The target is a DUF1311 domain-containing protein from Acinetobacter. The binding site is a largely helical surface with an adjoining loop, and the binder is a 123-residue nanobody (VHH).

Target sequence: MTKLKNSLLSLCLIFVVETANAQNPVEPDLYSQCVDEIIQKQHLPSINNAVVEVCSEHARSLYEQQIVQLLDQIKTTGNPERYNKIMKSQRLWKQYVDQECQNAGDYIGSPMYGFCPMLEYQHRVEQLQEYIN

Starting nanobody: EVQLVESGGRLVRTGGSLRLSCAASGFTDDMFAMGWFRQAPGKEREVVAAIIIDSGYATHASFVKGRFTISRDNAKNTVYLQMNSLKPEDTAVYYCAAFTRSSDSRTEIDFYWGQGTQVTVSS

Folding the sequences together gives this model.
Amino acid sequence: MTKLKNSLLSLCLIFVVETANAQNPVEPDLYSQCVDEIIQKQHLPSINNAVVEVCSEHARSLYEQQIVQLLDQIKTTGNPERYNKIMKSQRLWKQYVDQECQNAGDYIGSPMYGFCPMLEYQHRVEQLQEYIN
Amino acid sequence: EVQLVESGGRLVRTGGSLRLSCAASGFTDDMFAMGWFRQAPGKEREVVAAIIIDSGYATHASFVKGRFTISRDNAKNTVYLQMNSLKPEDTAVYYCAAFTRSSDSRTEIDFYWGQGTQVTVSS
């Protein structure tokens, strides 16, 4: 059995600067990192829908962990009323994402079942980060 | 240690069917997808199909869509590749693969595959 491990670390956020913003934390591009690991390390000729689905699920699950951590941080460092209101938006957001990404898969095509929620979860991480202070 | 054991490859005639199996063992956590690759003599490897463990969503490369179907037996941690309408150009070694999140890094993936099973499609 062969185990292949990606030793290529990722990108950096070096450019974050200034410019502007801390908008690109160290790992803003978990999906692309996964794609690069599969394509480059395994010497595959091109990306296809299977790679998109695998890497979308990988990134989505990591963004989900970040969402959980951010909500816990908001809970422990904010007042209870603010936390409760943010949790209301979290529940509405999840319902929206579930329905809209099902629509994207059904009406646009197969990679959207994974790709759509991955993008939405990434965006939600950014939204919740704005509530940390 | 993780293991992937493929079986089912053999010689079949053009137009025939074949079902490949892959049993996964030793994976304790963080396996989130499984799939099939193939490599023909003198060619680069290519992804044939993948299935996401939690959702069950399956995706196939366009060159096999409609002819090959990946599926998974949740109870046995086994994936299959049903291959129909086989053509001589499907002749290759077929490898099972598993995708896990790396224990070394929060964002890396580990990629495992087995020794392969030979599929030969005769004219």

All structures and binding outcomes described here come from a model, not from measurement. Residues are numbered sequentially along each chain rather than by an antibody scheme. Each mutant is made from and compared with the working design, the best design up to that point.

The first mutation is Y to R at position 57, in CDR2, where the tyrosine rests against target Y113. In silico, affinity improves over the starting nanobody. The arginine keeps the Y113 contact and also lies against target E53, forming a salt bridge that probably accounts for the gain. Elsewhere, binder E108 comes into contact with target E37. R57 is carried forward.

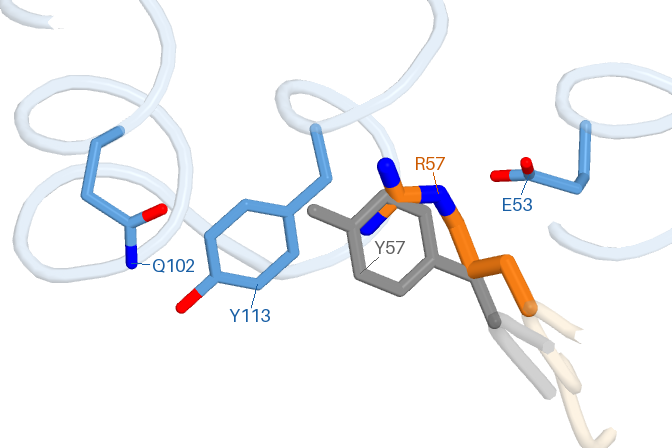
Y to R at position 57, with the old side chain in gray, the new one in orange, and target E53, Q102 and Y113 in blue. Throughout, dashed lines are the polar contacts of just the one model drawn; the description keeps to bonds found in a majority of the models.

In CDR1, F to V at position 32 replaces a ring that sits against target V54 and H58. With this mutation, the binder is expected to grip more loosely than the working design. The model gives no reliable pose, but valine is plausibly too short to cover the same surface. F32 stays.

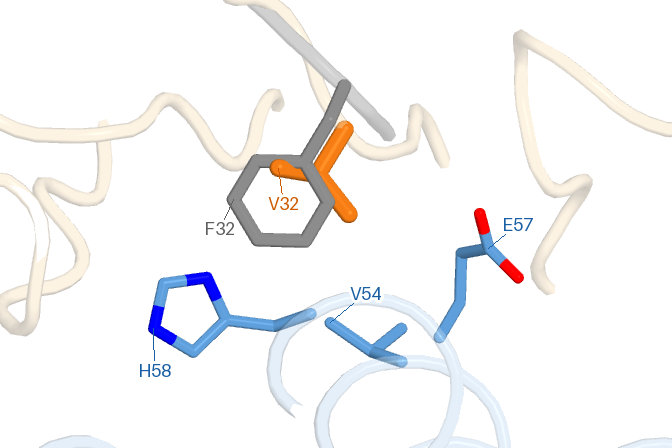
F to V at position 32, with target V54, E57 and H58.

R to D at position 57 reverses the charge of the residue that pairs with target E53 and touches Y113. Predicted affinity is diminished, and the mutant cannot be placed with confidence. Aspartate would forfeit the salt bridge and probably repel E53, so R57 is kept.

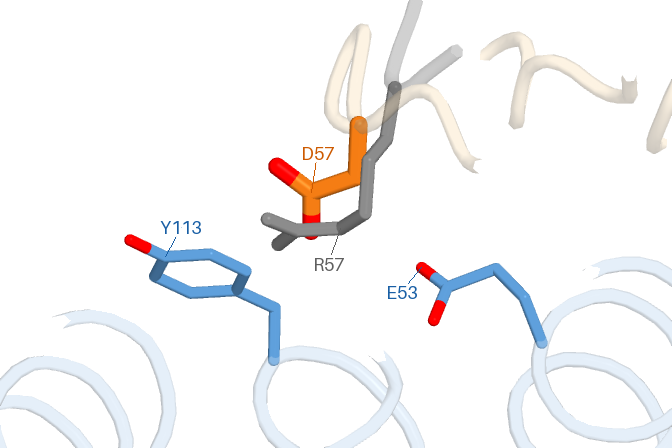
R to D at position 57, with target E53 and Y113.

F to V at position 111 shrinks a CDR3 residue that touches target I38, K41 and Q42 in the working design. Computed affinity improves. Valine retains only the Q42 contact, so the contacts do not explain the gain, although the ring appears dispensable. V111 joins R57 in the working design.

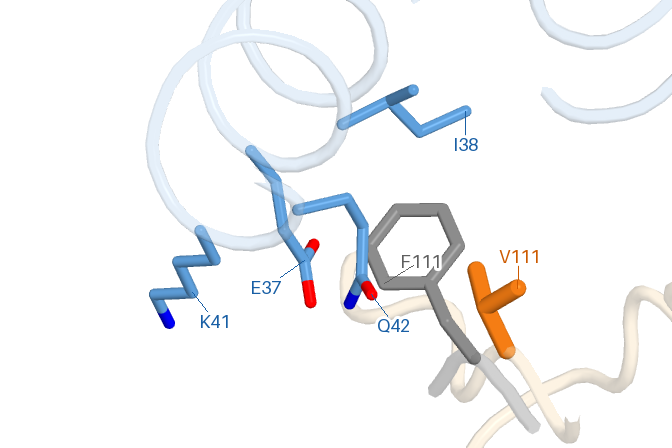
F to V at position 111, with target E37, I38, K41 and Q42.

F to R at position 99, also in CDR3, exchanges a ring lying against target I38 and V54 for a charged side chain. The binder is predicted to hold the target far more loosely, and no dependable pose emerges. Burying a charge against these nonpolar residues is probably costly. F99 remains.

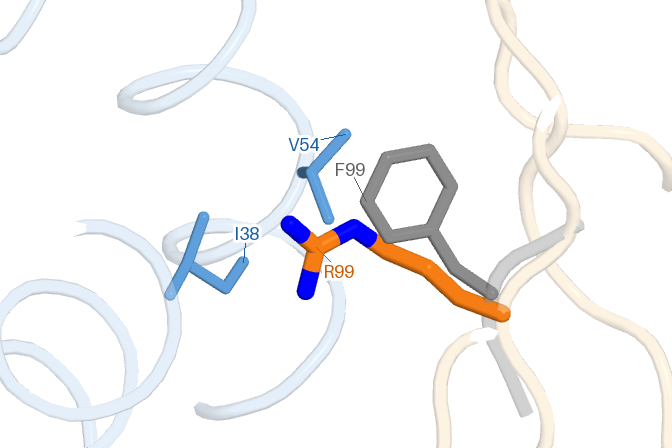
F to R at position 99, laid onto the working design's pose, with target I38 and V54.

I to K at position 109 alters a CDR3 residue that contacts target C34 and H58 and makes a backbone hydrogen bond to E37. Modelled affinity is sharply reduced, with no well-defined pose. A long, charged lysine probably substitutes poorly for compact hydrophobic packing, even with an acidic residue nearby. The mutation is dropped.

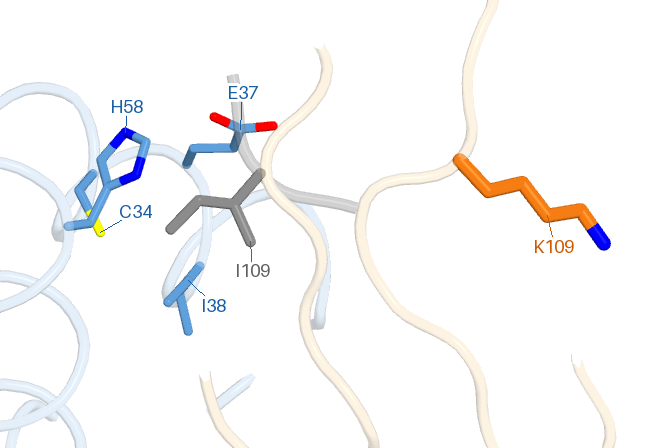
I to K at position 109, laid onto the working design's pose, with target C34, E37, I38 and H58.

F to M at position 99 puts a flexible, nonpolar chain in place of the ring on target I38 and V54. In silico, affinity falls far below that of the working design. Methionine reaches V54 but not I38, and binder T59 loses its hydrogen bond to target E53. Hydrophobicity alone therefore seems insufficient without the breadth of the ring, and F99 is kept.

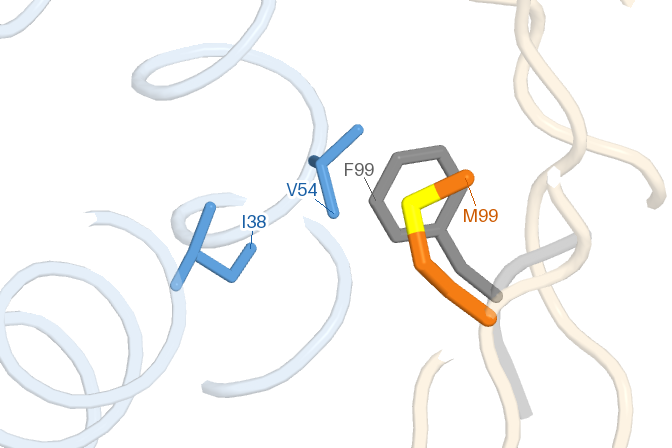
F to M at position 99, with target I38 and V54.

F to L at position 32 swaps the ring on target V54 and H58 for a branched aliphatic group. The expected grip is much weaker. Leucine touches only H58, and nearby contacts shift: binder R57 loses its packing against target E53, binder T59 loses its hydrogen bond to the same residue, and binder V47 trades a backbone hydrogen bond to target N48 for simple contact. F32, which is retained, may help seat the wider interface.

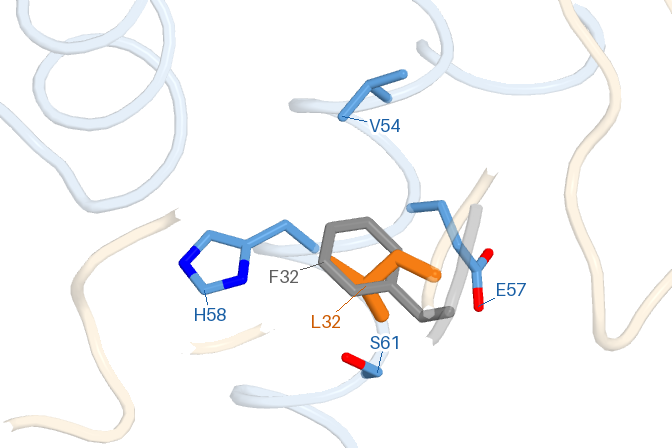
F to L at position 32, with target V54, E57, H58 and S61.

F to P at position 32 replaces the same partner of target V54 and H58 with proline. Predicted affinity is greatly diminished, and the binding pose is uncertain. Like valine and leucine, proline lacks a broad aromatic face, and it may also distort the CDR1 backbone. The working design is unchanged.

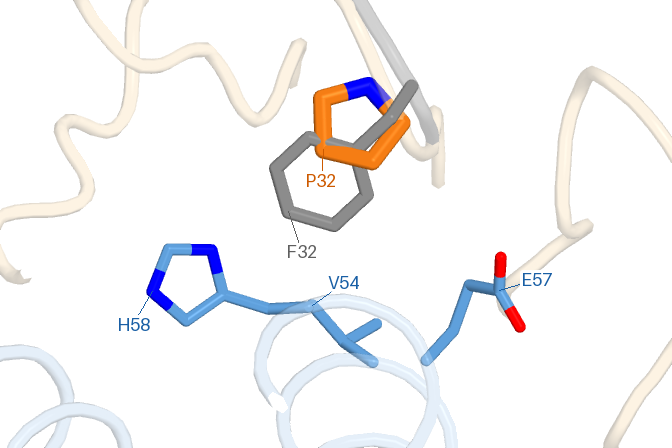
F to P at position 32, with target V54, E57 and H58.

I to Y at position 109 enlarges the residue that meets target C34, E37 and H58. Computed affinity declines steeply. Tyrosine touches all three as well as I38, and hydrogen bonds to the target backbone at C34 and I38. However, the backbone bond to E37 disappears, as do the bond from binder T59 to target E53 and the contact of binder V111 with target Q42. The bulky ring probably makes its contacts at the expense of the overall fit, and it is not adopted.

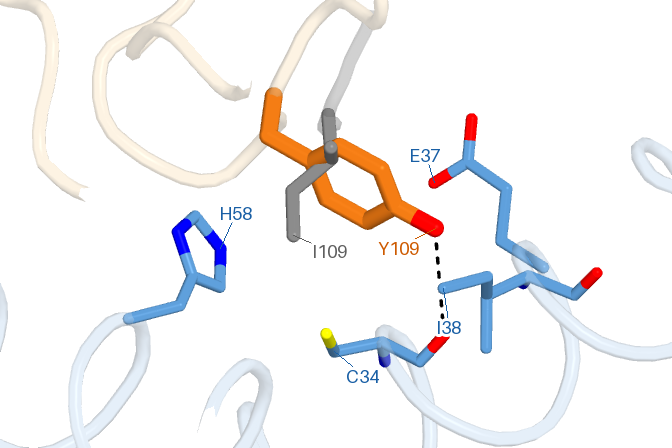
I to Y at position 109, with target C34, E37, I38 and H58.

I to V at position 109 trims one carbon from the side chain against target C34 and H58. The mutant is predicted to grip about as tightly as the working design. Valine preserves both contacts and the backbone bond to target E37, suggesting that a compact, branched hydrophobic residue suffices. With no clear gain, I109 stays.

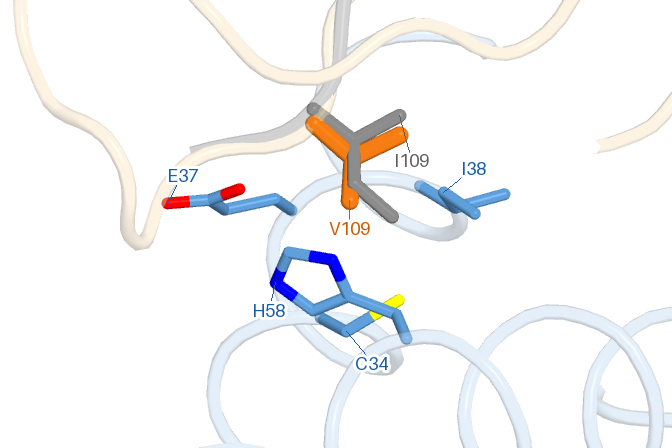
I to V at position 109, with target C34, E37, I38 and H58.

I to H at position 109 introduces a polar ring where isoleucine meets target C34, E37 and H58. Modelled affinity is far lower, and no trustworthy pose results. Both the shape and the polarity of histidine may be mismatched here. The mutant is set aside.

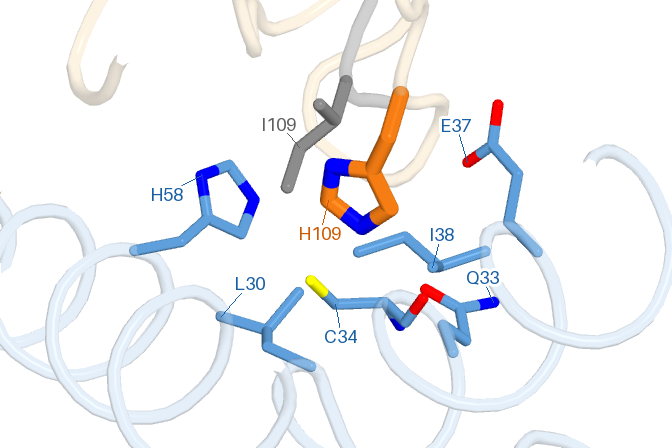
I to H at position 109, with target residues including C34, E37, I38 and H58.

I to N at position 109 replaces the hydrocarbon against target C34 and H58 with an amide of similar size. In silico, affinity drops markedly. The pose is unresolved, but since the smaller valine is tolerated, polarity is a likelier cause than size. I109 is retained.

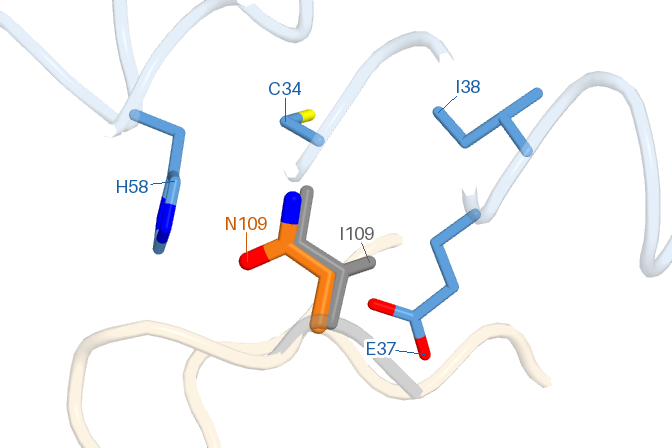
I to N at position 109, with target C34, E37, I38 and H58.

T to N at position 59 changes a CDR2 residue that touches target N49, A50 and E53 and hydrogen bonds to E53. Once it is made, the binder is expected to grip far more tightly. Asparagine keeps the N49 and E53 interactions and adds a hydrogen bond to target S110, while both it and binder V47 lose contact with target A50. The longer amide probably helps by bridging two separate stretches of the target. N59 is carried forward.

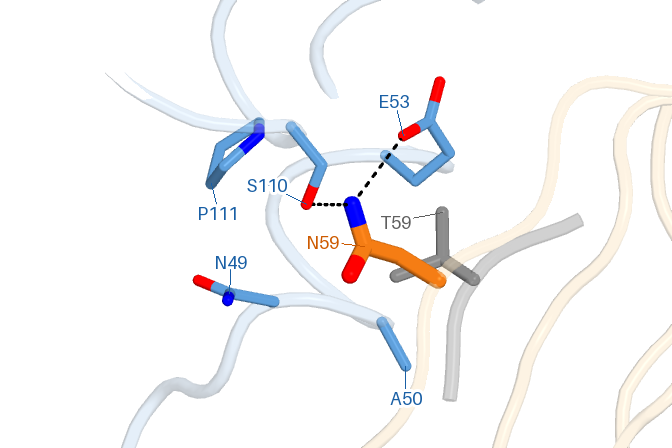
T to N at position 59, with target N49, A50, E53, S110 and P111.

E to K at position 108 reverses a negative charge in CDR3 that lies close to the similarly charged target E37. Predicted affinity is essentially unchanged. Lysine only grazes target E37 and H58 and forms no salt bridge, so charge at this position seems to matter little. E108 stays.

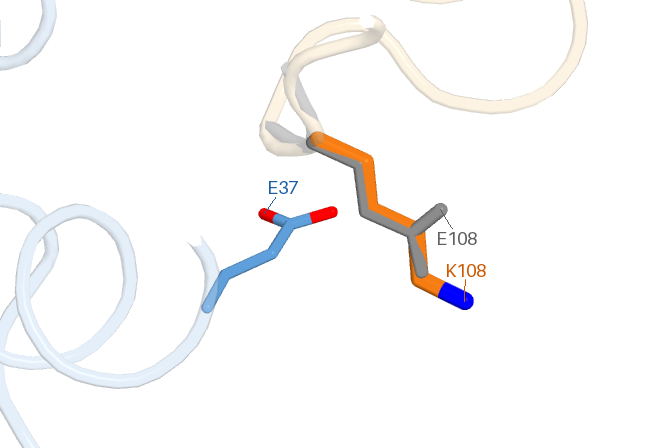
E to K at position 108, with target E37.

The best design overall combines Y to R at position 57, T to N at position 59 and F to V at position 111. Its predicted binding is far stronger than that of the starting nanobody, and its interface is modelled with confidence.

Final nanobody: EVQLVESGGRLVRTGGSLRLSCAASGFTDDMFAMGWFRQAPGKEREVVAAIIIDSGRANHASFVKGRFTISRDNAKNTVYLQMNSLKPEDTAVYYCAAFTRSSDSRTEIDVYWGQGTQVTVSS

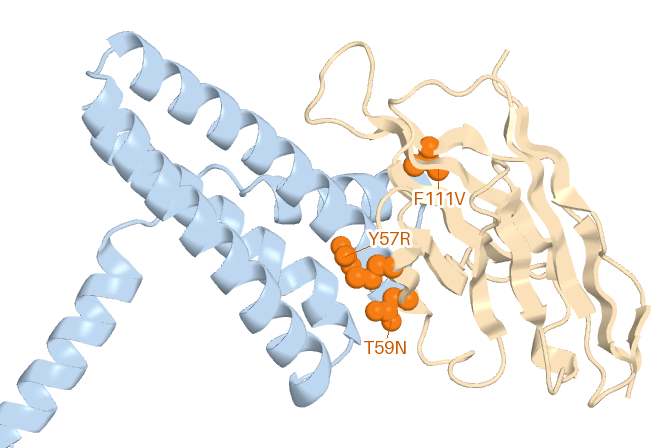
The final complex, with the target in pale blue, the binder in pale orange and the side chains that differ from the start as orange spheres.

Against this target, the predictions favor closely fitted hydrophobic residues on the patch formed by target C34, I38, V54 and H58. That means phenylalanine at binder positions 32 and 99, and isoleucine or valine at 109. Around target E53 they favor polar partners in CDR2: arginine at 57 for a salt bridge, and asparagine at 59 for hydrogen bonds to target E53 and S110. Beside target Q42, valine is preferred to phenylalanine at binder position 111. Binder R101 and T107 also contact target H58, and framework residues cover the target loop around L44, but their requirements are untested.

The predictions disfavor removing the ring at binder position 32 or 99, even for another nonpolar side chain, as well as an acidic residue at 57 and a charged, polar or bulky one at 109. An added contact appears to help only when the surrounding interface stays largely intact.